Target, a rhodanese domain-containing protein from Lachnoclostridium sp. An14: MITGDLLDRWLDQGVPLLLADLRSREEYESGHLRGAVNVPFEELFGAAGEWRDGAELSDGLRELSGALRSLPPGAPLVFYCGRGAKSMRACGRLCRLGWPVADLAGGLLYYRGKYL

Starting design, an 88-residue minibinder: MNEENERKFYESGEYQAISFLIVLALFLVIERGMSPKSAVRKVSKLIKEGGVNKEAFLFRAEEMAEEHKDEPGFDKDEFIEALRKLFQ

The two are predicted to dock like this:
């Protein structure tokens, strides 16, 4: 879990990092943190219908996979949503499965930085 | 390969991308109840598009699946075999 102040310090310093926006495509397109890839929570952890036979994985998952391959060593991985609850649950699930990532505390609701 | 090069790999974006792909397959089996074959098939296009190194991928998959060997309904050997077949 990281704060908006820490995130802004990283972005100010040009630290290479990956931001994943877990909100809907509509929410993402109406405004998102600069440079974030959109991986809607429903596409990642949603209803069984998204994982039915024949359904392809979302463009967001493909973009996330591509962005990960390009990350420099040690680059932070940060997930966020509107209020922080979805991103906290997502990070907890990923950590239990063996892939720990960080989440932005409070999501966009409490973000007061300059990269929105 | 020397110790510095091995450490750089385990810190790399490739290692992170491999871990992500394996996590997606594990999620489908453990949390969504899919068979290993079905879960691996669902993720297979991303695995193939990633051009991942077979040996690194399967080594990491073994590491991550071992942590879940006691999960109800999870068969580690079946999961690894399904992944191995992607590279045939």

The site was a largely helical, hydrophobic surface on the target, including Phe45, Trp51, Leu61, Leu68, Leu97 and Trp99, bordered by arginines and loops. The binder laid helix 2 across it, with helices 3 and 4 making flanking contacts. All structures and binding effects described here were computed rather than measured. Each variant was made from, and compared with, the best design up to that point, called the parent sequence.

## Variant 1: R32A+G50S

With R32A+G50S on the binder, predicted binding was about level with the parent sequence. Binder Arg32 had hydrogen-bonded to the backbone of target Gly46 and rested against Ala48, whereas alanine only grazed Trp51. In helix 3, Ser50 made a backbone hydrogen bond to target Arg69, which glycine had scarcely reached. Gains and losses may have cancelled, and neither mutation was kept.

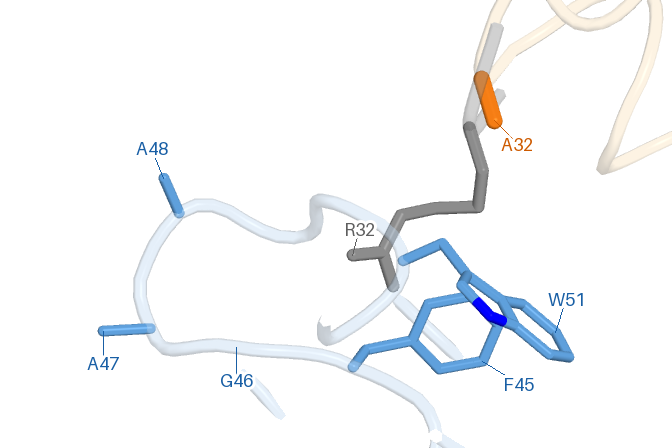
R32A near target Gly46, Ala48 and Trp51, with the old side chain in gray, the new one in orange and target residues in blue. The close-ups each come from a single predicted structure, whose polar contacts are dashed; the text goes by what most predictions agree on, which may be fewer bonds.

## Variant 2: Q16N+V23W

For Q16N+V23W, the predicted outcome was a loss of affinity. In helix 2 of the parent, Gln16 hydrogen-bonded to target Trp99, and Val23 sat against Leu97 and Trp99. Asparagine may have been too short, or tryptophan too bulky, but the variant could not be placed reliably on the target, so its contacts were unknown. It was discarded.

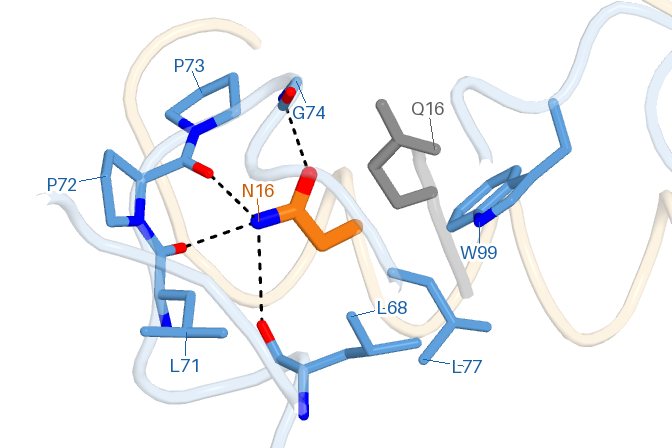
Q16N beside target Leu68, Leu77 and Trp99.

## Variant 3: E11Q+F20T

Variant E11Q+F20T behaved as a compromised binder in the model. Binder Glu11, in helix 1, had bonded backbone to backbone with target Gly74. Phe20 had nestled among target Leu61, Leu64, Ser65, Leu68 and Trp99, a hollow that small, polar threonine would probably fill poorly. With no trustworthy model of the complex, this explanation remained untested. The parent sequence stayed in place.

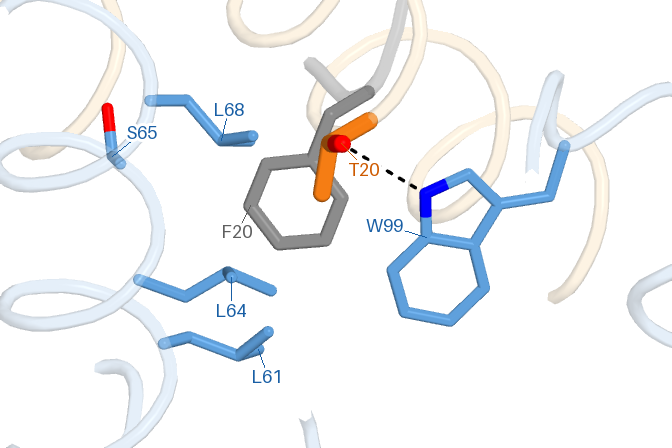
F20T among target Leu61, Leu64, Ser65, Leu68 and Trp99.

## Variant 4: E11Q+F27L

Variant E11Q+F27L gave a large gain in predicted affinity. Binder Leu27, in helix 2, met target Phe45 and Leu97 just as phenylalanine had. Gln11 lost the backbone bond to target Gly74 and only brushed Pro73, while binder Gly13 and Lys42 each lost a hydrogen bond. These contacts did not explain the gain, although leucine may have fitted with less strain. Both mutations entered the parent sequence.

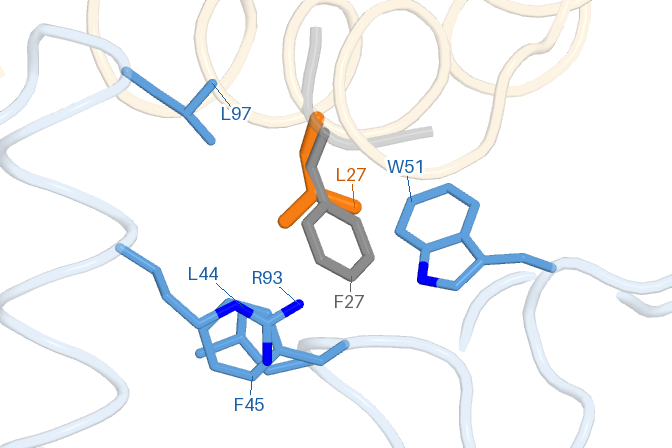
F27L facing target Phe45, Trp51 and Leu97.

## Variant 5: L27Y+L46F

The L27Y+L46F variant, set against the new parent sequence, was predicted to bind far more weakly. Binder Tyr27 added target Phe41 and Leu44 to its partners. In helix 3, Phe46 exchanged target Leu57 for Leu61, and binder Lys42 lost its hold on Ala55 and Leu57. The two rings may have crowded a surface that leucines already fitted, so both leucines were retained.

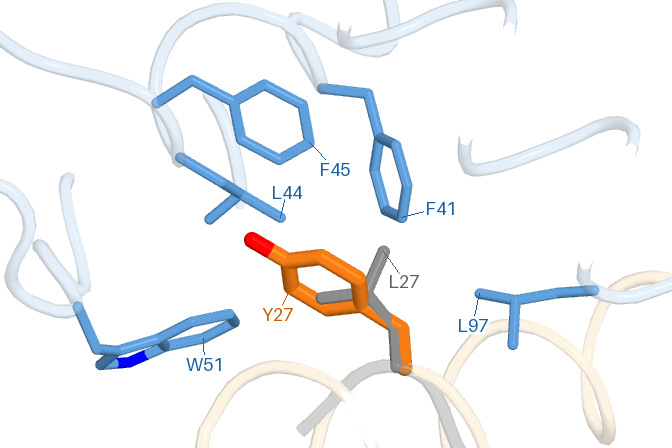
L27Y among target Phe41, Leu44, Phe45 and Leu97.

## Variant 6: Q16V+H68I

With Q16V+H68I, predicted binding went down sharply. Binder Gln16 had touched target Leu77 and hydrogen-bonded to Trp99, while His68, in helix 4, had bonded to the backbone of Leu97. Valine and isoleucine side chains cannot form hydrogen bonds, and both made only glancing contact. These positions seemed to favor polar groups despite their hydrophobic neighbors. The variant was dropped.

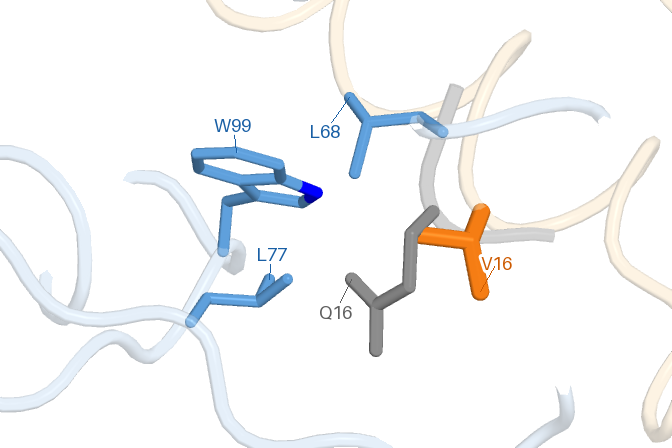
Q16V near target Leu68, Leu77 and Trp99.

## Variant 7: Q11H+A17V

Q11H+A17V on the binder lowered predicted binding relative to the parent sequence. His11 remained at the fringe of target Pro73, and Val17 kept alanine's partners, Leu68 and Arg69. Binder His68 lost its bond to target Leu97, but the contacts otherwise offered little explanation. Valine branches close to the backbone and may have suited helix 2 poorly. Neither mutation was carried forward.

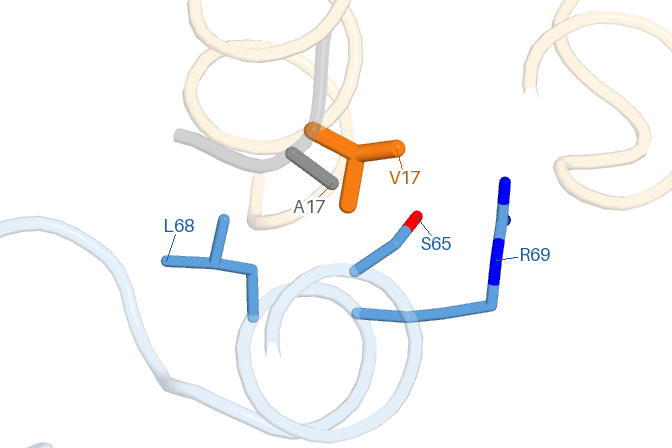
A17V opposite target Ser65, Leu68 and Arg69.

## Variant 8: L27H+L28F

The predicted outcome for L27H+L28F was a large loss of affinity. Binder His27 kept target Phe45 but lost Leu97, as might happen with a polar ring in a greasy patch. Phe28 still lay against target Trp51 and also reached Leu57, yet further along helix 2, Gln16, Ser19 and Phe20 all lost contacts. The helix may have been shifted from its seat. The parent sequence was unchanged.

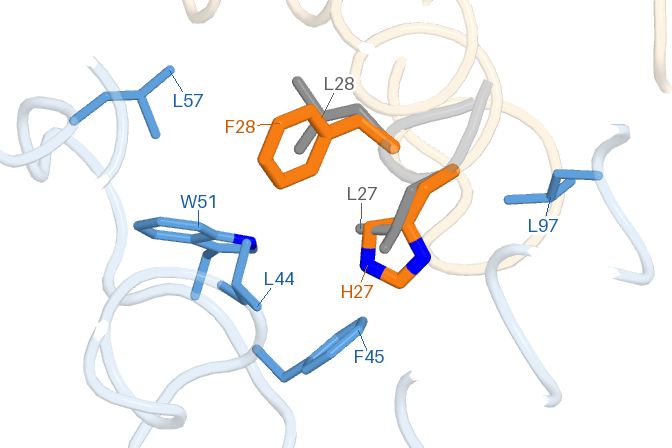
L27H and L28F near target Phe45, Trp51, Leu57 and Leu97.

## Variant 9: A17L+S19M

Variant A17L+S19M behaved as an improved binder in the prediction. Binder Leu17 reached target Ser65 as well as Leu68 and Arg69, and Met19 offered Trp99 a longer, nonpolar side chain in place of serine. Both residues favor helices and could bury more surface, which may have outweighed the loss of binder His68's bond to target Leu97. The pair joined the parent sequence, with their separate contributions unresolved.

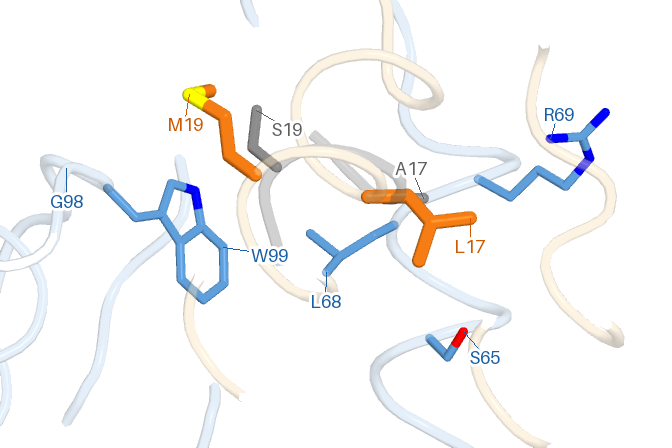
A17L and S19M against target Ser65, Leu68, Arg69 and Trp99.

## Variant 10: E31L+M64I

Variant E31L+M64I led to a loss of predicted affinity. Binder Glu31, in helix 2, had formed a salt bridge with target Arg93, which leucine could not replace. In helix 4, Ile64 gave up methionine's contact with target Gly98, and binder Arg60 lost its hydrogen bond to that residue's backbone. New packing around target Trp51 apparently did not compensate, and the variant was set aside.

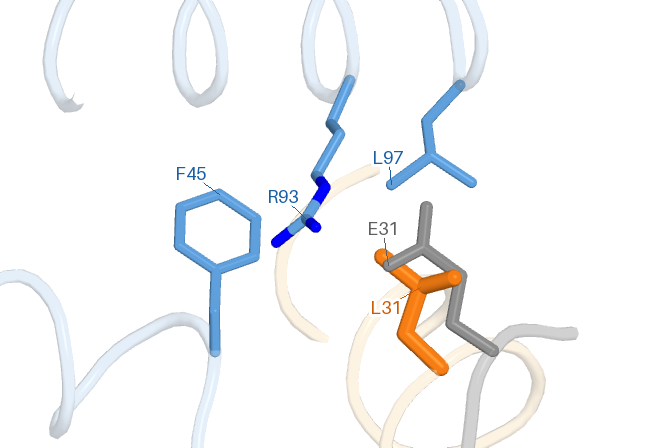
E31L near target Phe45, Arg93 and Leu97.

## Variant 11: S12D+V23I

Compared with the parent sequence, the S12D+V23I variant was a much weaker predicted binder. Binder Asp12, in a loop that had no stable contact at this position, just skimmed target Leu71 and Pro73. Ile23 kept target Leu97 and Trp99 but traded Leu94 for Gly98, and the bond from binder Arg60 to Gly98 disappeared. Even one extra carbon may have been too much here, although the aspartate could also have been responsible. Neither mutation was kept.

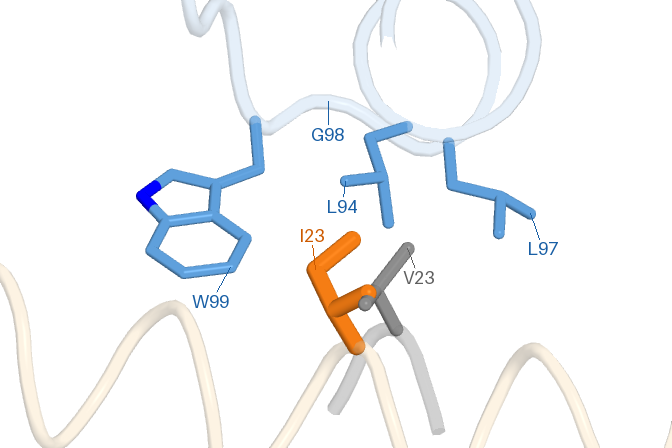
V23I among target Leu94, Leu97, Gly98 and Trp99.

## Variant 12: H68N+K85E

With H68N+K85E, predicted binding went up. In this parent, binder His68 hydrogen-bonded to the backbone of target Arg96; Asn68 bonded to that of Leu97 instead and still packed against it. Position 85, in helix 5, had no lasting target contact with either residue, though added negative charge might suit an arginine-bordered site. Elsewhere, binder Glu14 gained a salt bridge with target Arg69. Both mutations passed into the parent sequence.

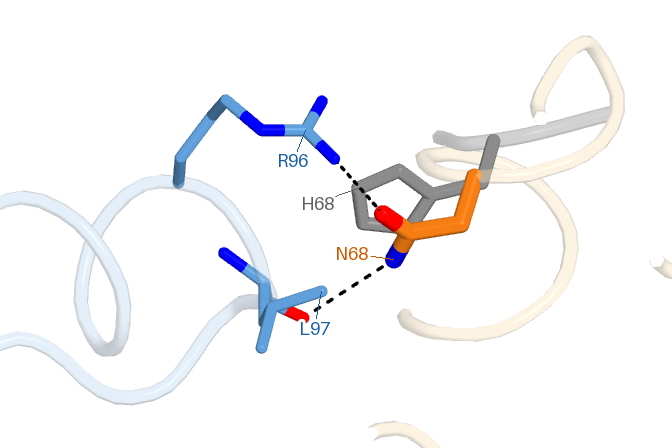
H68N beside target Arg96 and Leu97.

## Variant 13: I30W+E67R

I30W+E67R on the binder brought predicted binding far below that of the parent sequence. Both positions had been marginal to the interface. Trp30 now leaned on target Leu97, and Arg67 bonded to the backbone of Arg96 and touched Gly98. However, binder Glu14 lost its salt bridge and Arg60 its bond to target Gly98. The larger side chains may have displaced better interactions than they supplied, and they were not retained.

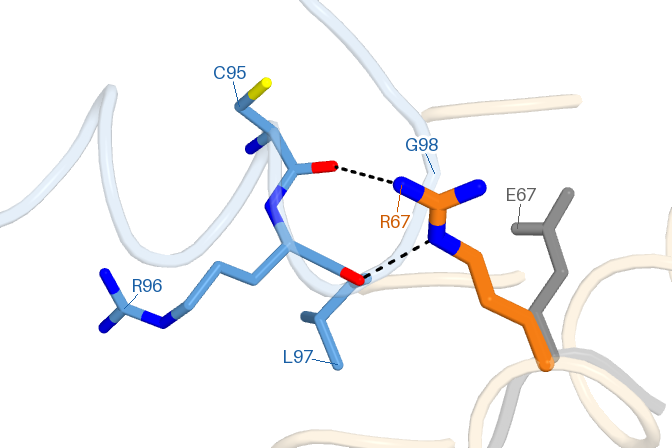
E67R near target Arg96, Leu97 and Gly98.

## Variant 14: E31Q+M64F

For E31Q+M64F, the prediction was reduced affinity. Binder Gln31 hydrogen-bonded to target Arg93 and the backbones of Phe45 and Gly46, but could not form a salt bridge. Phe64 covered target Leu97 and Gly98, while binder Arg60 again lost its bond. As with E31L+M64I, the cause could have been the missing charge or the replacement of flexible methionine. The parent sequence was kept.

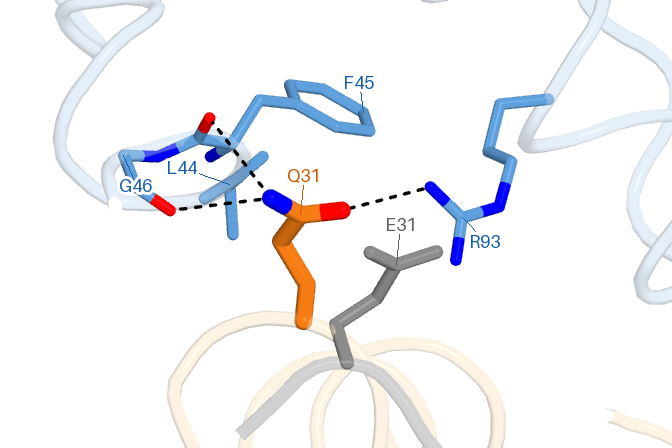
E31Q beside target Phe45, Gly46 and Arg93.

## Variant 15: E14Y+L24M

Variant E14Y+L24M was modelled as a poorer binder. In helix 2, Tyr14 still lay against target Arg69 but lacked the salt bridge. Met24 reached target Leu44 and Trp51 in addition to Leu61, while binder Gln11 and Gly13 lost the backbone bonds to target Gly74 and Leu71 that they had regained in this parent. Broader packing apparently did not repay the polar losses, and the variant was dropped.

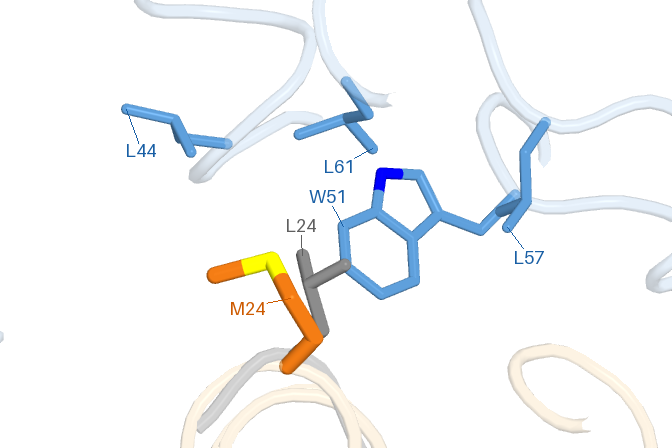
L24M among target Leu44, Trp51, Leu57 and Leu61.

## Variant 16: G13I+L21T

Variant G13I+L21T produced a steep fall in predicted affinity. Binder Gly13, at the start of helix 2, had bonded backbone to backbone with target Leu71. Isoleucine lost that bond, and neighboring Gln11 lost its bond to target Gly74. Thr21 gave up leucine's faint contact with target Ser65. Glycine may have allowed a close backbone approach, or the two branched residues may have disturbed the helix. Neither was adopted.

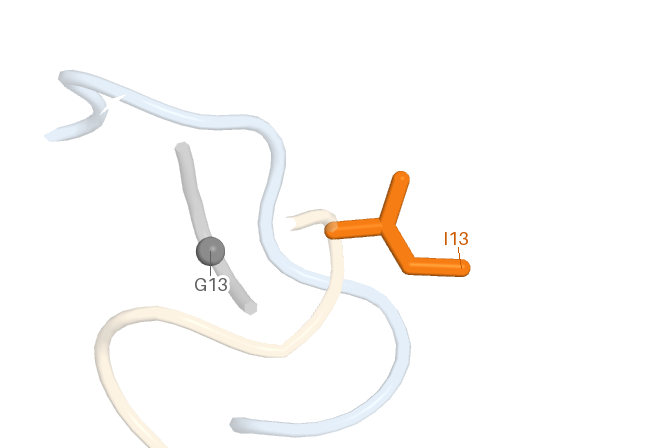
G13I, with the old binder laid onto the new pose and no target residue close enough to be drawn.

## Variant 17: L24I+E67D

The L24I+E67D variant, measured only by prediction, bound more weakly than the parent sequence. Binder Leu24 had rested on target Leu61, whereas isoleucine only grazed it, along with Leu44 and Trp51. The shorter Asp67 lost glutamate's light touch on target Leu97 and Gly98. Together with L24M, this suggested that leucine's shape mattered, though neither variant isolated it. The parent sequence stood.

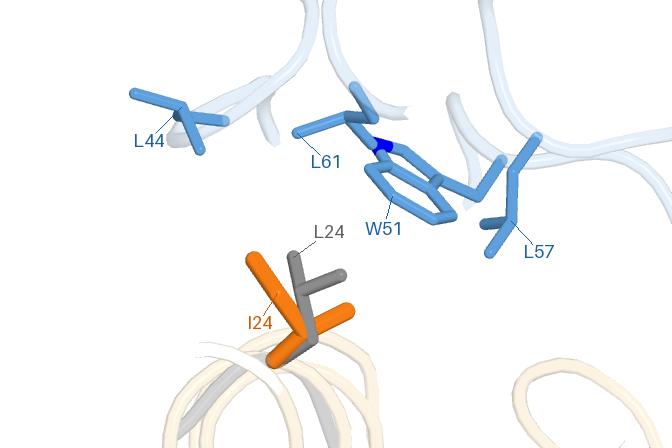
L24I near target Leu44, Trp51, Leu57 and Leu61.

## The final design

The best design was variant 12, which carried E11Q+A17L+S19M+F27L+H68N+K85E. It had a confidently modelled interface and was predicted to bind far better than the starting design.

Final sequence: MNEENERKFYQSGEYQLIMFLIVLALLLVIERGMSPKSAVRKVSKLIKEGGVNKEAFLFRAEEMAEENKDEPGFDKDEFIEALRELFQ

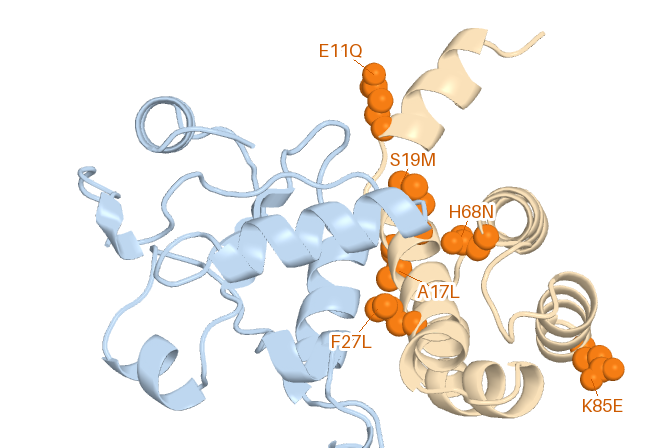
The final complex, with the target in pale blue, the binder in pale orange and the side chains that differ from the start as orange spheres.

## What the target favored

Because mutations came in pairs, single-position preferences remained inferences. The predictions favored a closely fitted hydrophobic face on binder helix 2: Phe20 in the hollow around target Leu64 and Leu68, small Val23 against Leu94, Leu97 and Trp99, and Met19 on Trp99. Leucine suited binder positions 17, 24, 27, 28 and 46, facing target Leu68, Leu61, Phe45, Trp51 and Leu57, respectively.

Around this core, the predictions favored binder Glu14 and Glu31 opposite target Arg69 and Arg93, Gln16 bonded to Trp99, and Gly13 beside the Leu71 backbone. On helix 4, they favored Arg60, flexible Met64 and polar Asn68 along the backbone of target Leu97 and Gly98.

The changes to avoid, by these predictions, were rings at binder position 27, larger side chains at 13 or 23, and removal of the acidic or hydrogen-bonding groups at the rim. Added bulk often created new contacts yet lowered predicted affinity, suggesting that fit mattered more than size.